# Shaping a minibinder for a sesame pectinesterase inhibitor domain

Our target is a pectinesterase inhibitor domain-containing protein from Sesamum: MNAAVKQVQQFSATSVAKRLKDPPTDDCAKKALLLCEEAYKKAVEMLNKGVESVSAGDFVQAKKNSRTFINYIDACDDSFGEFRNFGDWARGVGGDCLGKIAKYV

We start from this 87-residue minibinder: SVEELRDALRFLQGYFPEEKSEEQVEAAVKELRKRGDEESARELEEAYEAARAAREEYEKNPGDEEALRNYATKYAYLILLYDFANH

The predicted pose of the binder on its target:
């Protein structure tokens, strides 16, 4: 498991999970945090698939995985703005690292 | 197409030049190990060695499309892991 995947998983396991347990979290914030938790889980799946696709030489698929990863990061940011700094970093992983590899397709 | 593969490889080599790759990969591996991330360090080392082996095979058979495709694939994967380590 590469360093970028570990960092996304670590942020979800520490920051998102802790924020969900932190009283007094209102009902709107709870719903947004649960959306972010699911979005980050799916983002990790897309990042892993993108890495696998590059390793297999399937750059068309890697490009799709990069886009889908970024969409999941955006879904959390659109619903819950407290994690925007992490979201900015994560979009760099999906775009500047993974997406750059597939730029020519 | 073979032309698209050559263009892709040329782009990647311009972005991440072969002549500097050993030094840069060694530095990134060292930093990953300093952080205690032995798994990522080993993955990056293996990617470097695979890309080097694929380059050597391609250079023996420059007209071989499969060798070109394999080299481009291994080199792209190396760059991806390198960029992840430095991001």
């Amino acid at each position: 498991m590469n360093a970028a995947v570990k960092q996304v998983q670590q942020f979800s396991a520490t920051s998102v999970a802790k924020r969900l347990k932190d009283p007094p979290t209102d009902d709107c914030a709870k719903k947004a945090l649960l959306l972010c938790e699911e979005a980050y889980k799916k983002a990790v799946e897309m990042l892993n698939k993108g890495v696998e696709s590059v390793s297999a030489g399937d750059f068309v698929q890697a490009k799709k995985n990069s886009r889908t990863f970024i969409n999941y990061i955006d879904a959390c940011d659109d619903s819950f703005g407290e994690f925007r700094n992490f979201g900015d970093w994560a979009r760099g992983v999906g775009g500047d690292c993974l997406g750059k590899i597939a730029k020519y397709v | 197409s073979v032309e698209e593969l050559r263009d892709a490889l040329r782009f990647l080599q311009g972005y991440f030049p072969e002549e500097k790759s050993e030094e840069q990969v060694e530095a990134a591996v060292k930093e990953l190990r300093k952080r205690g991330d032995e798994e990522s360090a080993r993955e990056l080392e293996e990617a470097y060695e695979a890309a080097r082996a694929a380059r050597e095979e391609y250079e023996k058979n420059p007209g071989d499309e499969e060798a070109l495709r394999n080299y481009a694939t291994k080199y792209a994967y190396l760059i991806l892991l390198y960029d992840f380590a430095n991001h």

The site is largely helical. The binder's fourth helix lays Leu80 and Phe84 across a hydrophobic patch that includes the target's Val51, Val54, Val93, Cys97 and Leu98. To one side, the binder's first helix meets target Lys100 and Tyr104; to the other, its third helix makes polar contacts near the target's N-terminus. All the structures and binding outcomes here are computed, not measured.

1. We begin with Asp7Leu in the binder's first helix, and the predicted effect is strongly negative. Asp7 has no stable contact with the target, yet the variant cannot be docked with confidence. The contacts do not explain this.

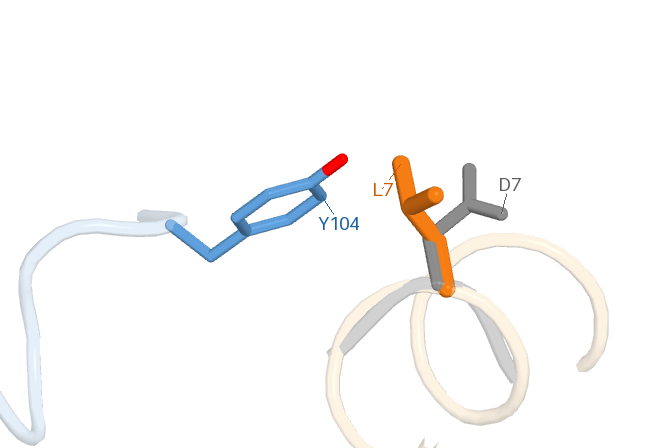
Asp7Leu overlaid on the earlier pose near target Tyr104, with the old side chain gray, the new one orange and target residues blue. Throughout, dashed lines are the polar contacts of just the one model drawn; a bond that most other predictions lack is treated as absent in the text.

2. Glu4Lys with Thr73Val ranks higher, and we carry both forward. Binder position 4 stays out of the interface. On the fourth helix, threonine touches target Ser55 and Gly57, whereas valine touches Gly57 and Phe59. Trading a hydroxyl for a methyl plausibly suits that aromatic neighbor, though either substitution could be responsible.

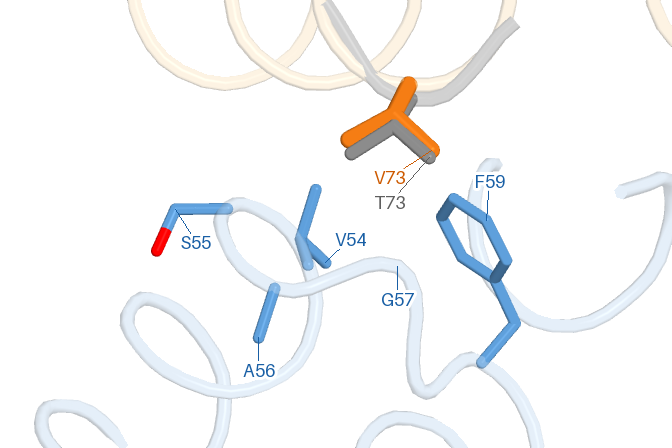
Thr73Val beside target Ser55, Gly57 and Phe59.

3. Arg69His with Val73Tyr is predicted to weaken binding sharply, leaving no reliable complex. The binder's Arg69 has no lasting target partner, but its Val73 sits against target Gly57 and Phe59. Tyrosine may be too bulky there, although we cannot separate its effect from the histidine's.

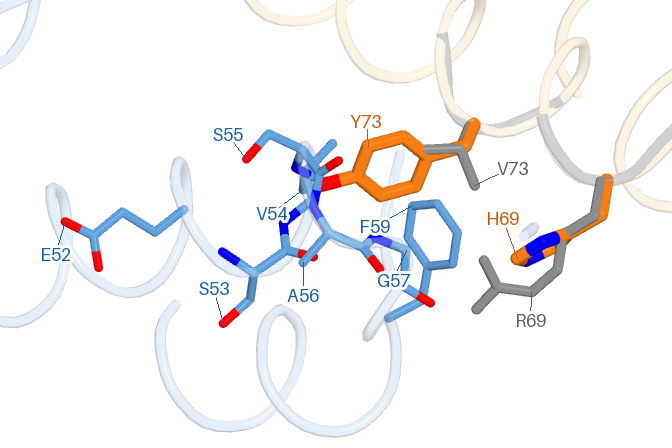
Val73Tyr and Arg69His overlaid on the earlier pose, near target Ser55, Gly57 and Phe59.

4. Together, Phe11Tyr, Leu12Gly and Ser40Asp rank far lower, with no dependable placement. The original residues respectively touch target Tyr104, touch Val105 and hydrogen-bond to the backbone of Ala3. Glycine removes a side chain and tends to loosen helices, which is one possible cause among several.

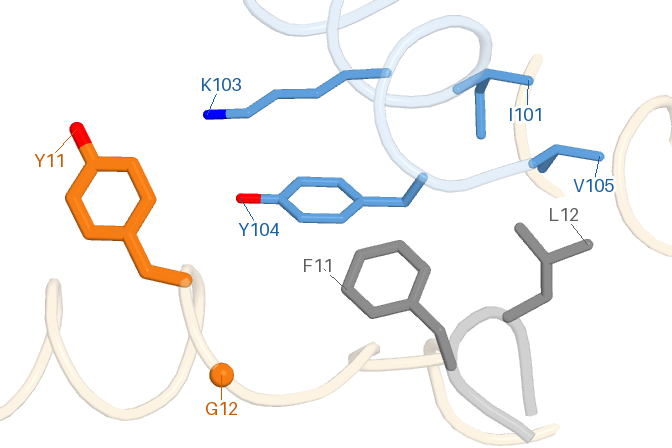
Phe11Tyr and Leu12Gly overlaid on the earlier pose, near target Tyr104 and Val105.

5. Ala8Met is predicted to strengthen binding and joins the best design so far. Alanine touches target Val105, while methionine reaches from the first helix to target Phe59. The binder's Phe11 and Leu80 also gain contacts, with target Lys100 and Ile101 respectively. The long, flexible nonpolar side chain probably fills space that alanine leaves open.

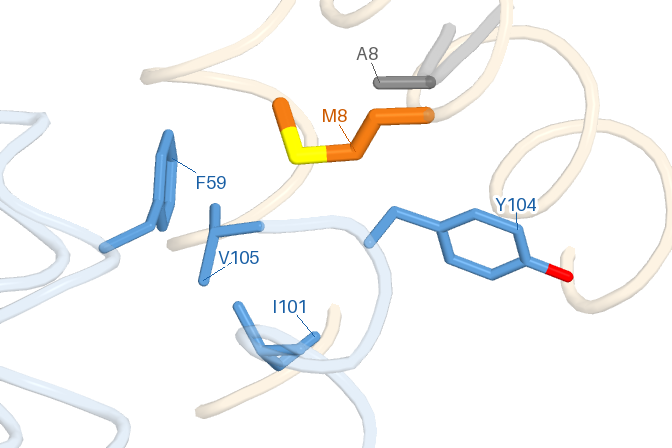
Ala8Met among target Phe59, Ile101, Tyr104 and Val105.

6. For Ser21Ala, Arg69Tyr and Phe84Met, the predicted effect is strongly negative, and no convincing complex emerges. Of the original residues, only Phe84 consistently meets the target, at Asn2, Ala4, Leu47, Val51, Val93 and Cys97. That alone cannot identify the cause, since residues outside the interface can matter too.

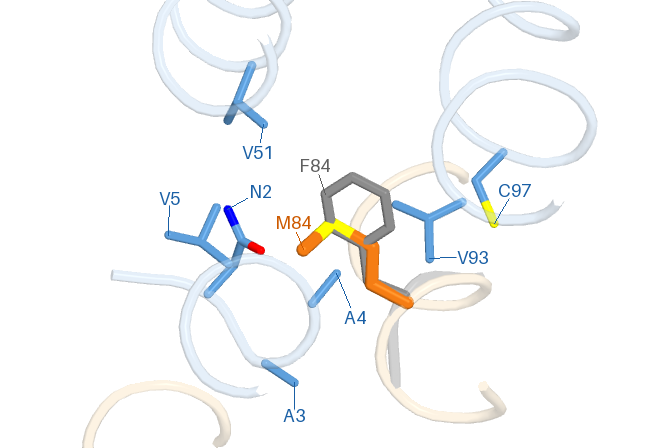
Phe84Met overlaid on the earlier pose, near target Ala4, Val51, Val93 and Cys97.

7. The variant with Lys4Asp, Val73Thr and Leu80Phe ranks far lower, and its placement is uncertain. The binder's Leu80 nestles among target Val51, Val54, Cys97, Leu98 and Ile101, where a rigid ring may not fit. The other substitutions alter both positions from variant 2, so the blame may be shared.

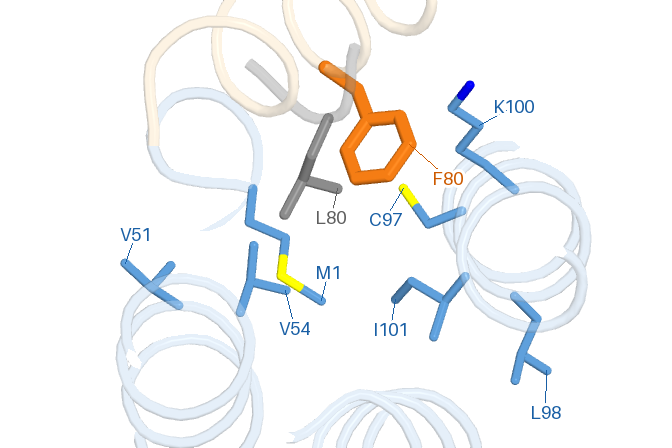
Leu80Phe among target Val51, Val54, Cys97, Leu98 and Ile101.

8. Asp83Glu with Phe84Met leaves the ranking about level, and the pair is not adopted. Either acid at binder position 83 touches target Cys97. Methionine keeps the phenylalanine's partners except target Val93, suggesting that this patch can accept a flexible nonpolar chain in place of a ring.

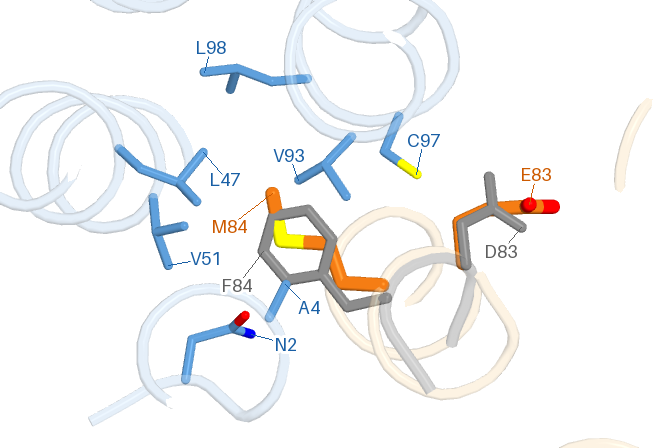
Phe84Met and Asp83Glu near target Leu47, Val51, Val93 and Cys97.

9. Tyr15Phe with Glu43Leu is predicted to weaken binding greatly. The binder's Tyr15 hydrogen-bonds to target Lys100, and its Glu43 to the backbone of target Met1 and Asn2. Neither new side chain can form those bonds, which may be why the variant finds no clear position on the target.

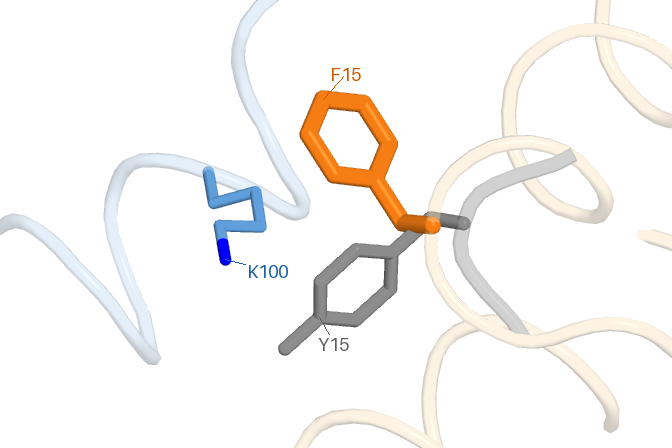
Tyr15Phe overlaid on the earlier pose beside target Lys100.

10. With Phe11Ile and Glu43Asp, the design ranks far lower and lacks a trustworthy docked arrangement. Isoleucine removes a ring that lies against target Lys100 and Tyr104. Aspartate keeps the charge but may be too short to reach the backbone of target Met1 and Asn2. Either change could matter.

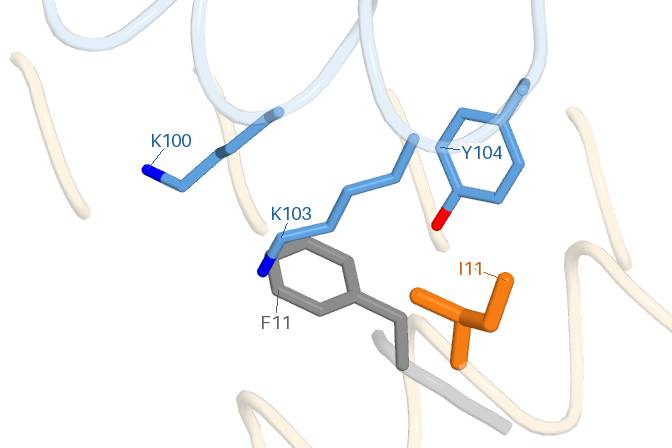
Phe11Ile beside target Lys100, Lys103 and Tyr104.

11. Next come Ser40Gly, Tyr77Ala and Leu80Phe, whose predicted effect is strongly negative. The first two strip away side chains that meet target Ala3, Val54 and Ser55, while the third again puts a ring in the hydrophobic center. With no reliable complex, lost contacts and crowding both remain possible explanations.

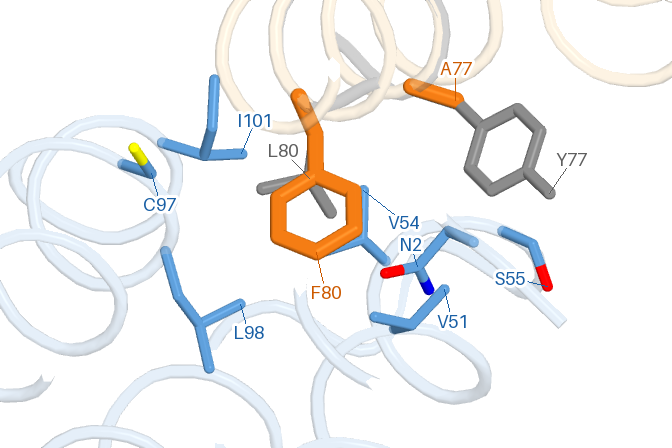
Leu80Phe and Tyr77Ala overlaid on the earlier pose, near target Val51, Val54, Ser55 and Leu98.

12. Leu80Ile, on its own, ranks far lower. Isoleucine keeps target Val54 and Leu98 but loses Val51, Cys97 and Ile101. Other contacts shift too: the binder's Tyr77 trades target Val54 for Val51, and its Ile79 loses target Ile101. The two side chains are isomers, so shape is the likely cause, with branching next to the backbone fitting this patch poorly.

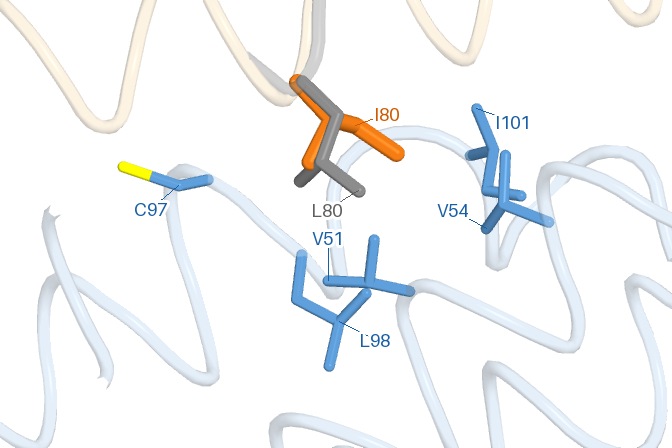
Leu80Ile among target Val51, Val54, Cys97, Leu98 and Ile101.

13. Combining Glu43Ile, Leu81Met and Phe84His is predicted to weaken binding severely, and the docking becomes unreliable. Isoleucine cannot hydrogen-bond to the target's N-terminal backbone, methionine replaces a residue touching target Asn2, and histidine brings polarity to a mostly nonpolar patch. Any of these could contribute.

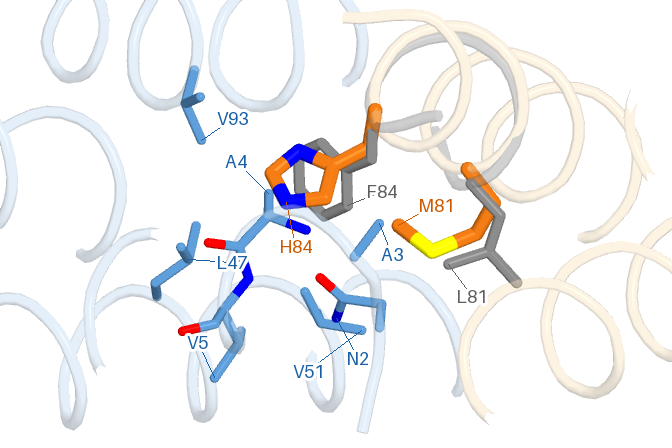
Phe84His and Leu81Met overlaid on the earlier pose, near target Asn2, Leu47 and Val51.

14. Asp83Val, Phe84Leu and His87Leu together rank far lower. Valine still touches target Cys97, but the binder's Leu84 retains only target Ala4. At the binder's tip, histidine's hydrogen bonds to the backbone of target Trp89 and Val93 disappear, while a backbone bond to target Gln7 forms. Binder Tyr15 also loses target Lys100, so the damage appears widely spread.

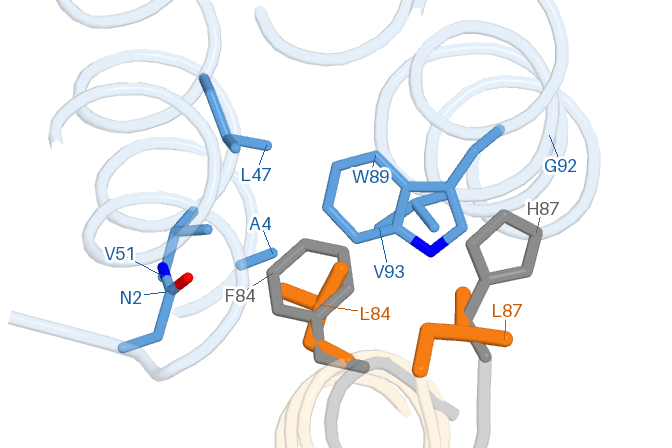
Phe84Leu and His87Leu near target Ala4, Trp89 and Val93.

15. For Phe11Asp, Arg69Tyr and Phe84Met, the predicted effect is positive, and we keep all three. Aspartate adds a hydrogen bond to target Tyr104, tyrosine just grazes target Ala56 and Gly57, and methionine sits as in variant 8. The binder's Met8 and Leu12 now meet target Tyr104, and its Asp83 forms a salt bridge with target Lys100, although some packing on target Phe59 and Ile101 is lost. Variant 6 shares two of these substitutions, so the contrast points to adding Asp11, keeping Ser21, or both.

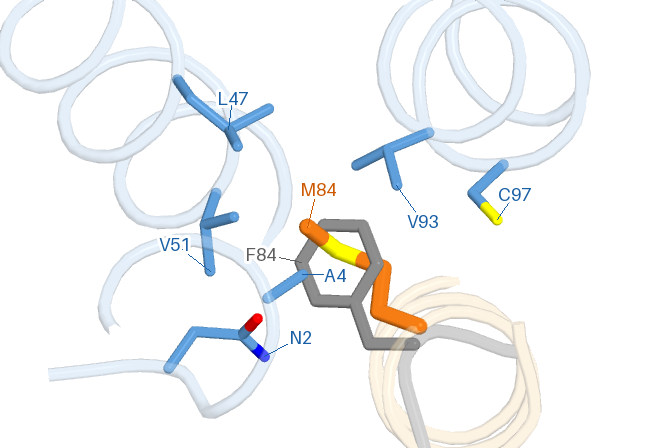
Phe84Met among target Asn2, Ala4, Leu47, Val51 and Cys97.

16. His87Arg leaves predicted binding essentially unchanged and is not kept. Arginine still lies against target Trp89, Gly92 and Val93. It gives up histidine's backbone hydrogen bonds and contact with target Cys97, but forms a salt bridge with target Asp96, which may roughly compensate.

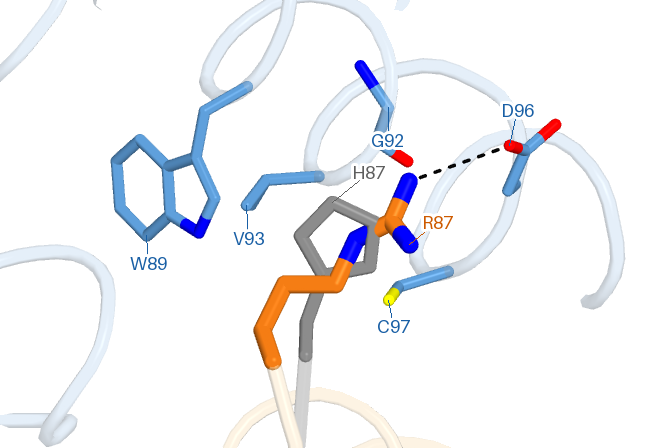
His87Arg beside target Trp89, Gly92, Val93 and Asp96.

The best design overall is variant 15, which ranks far higher than the start and carries Glu4Lys, Ala8Met, Phe11Asp, Arg69Tyr, Thr73Val and Phe84Met. Its interface is predicted with confidence.

Here is its sequence: SVEKLRDMLRDLQGYFPEEKSEEQVEAAVKELRKRGDEESARELEEAYEAARAAREEYEKNPGDEEALYNYAVKYAYLILLYDMANH

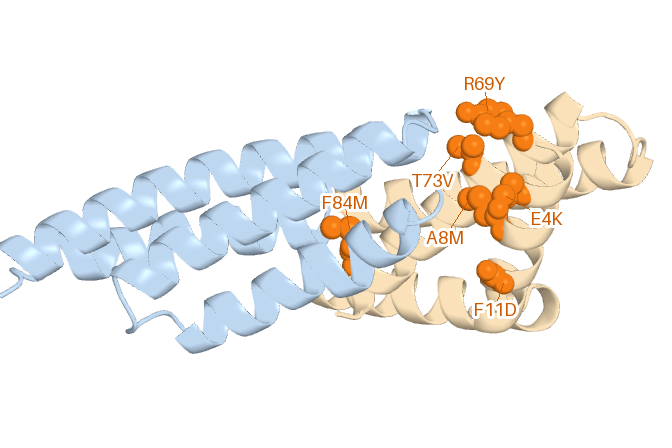
The final complex, with the target pale blue, the binder pale orange and side chains that differ from the start as orange spheres.

So what does this target want? At the center, the predictions favor closely fitted nonpolar side chains: leucine at binder position 80, and methionine or phenylalanine at 84. Beside these, they favor methionine at 8, reaching target Phe59. Valine at 73 and aspartate at 11 also appear in improved designs, though only alongside other substitutions.

Around that center, the favored designs keep Tyr77 packing and a rim of polar contacts: binder Tyr15 and Asp83 with target Lys100, and binder Asp37, Glu39 and Ser40 with the target's N-terminal stretch. Histidine and arginine serve about equally at binder position 87.

The clearest things to avoid in the binder are isoleucine at 80 and leucine at 7, each unfavorable alone. More tentatively, because they come in combinations, the predictions disfavor rings at 73 or 80, histidine or leucine at 84, glycine in the contacting helices, and replacing Tyr15 or Glu43.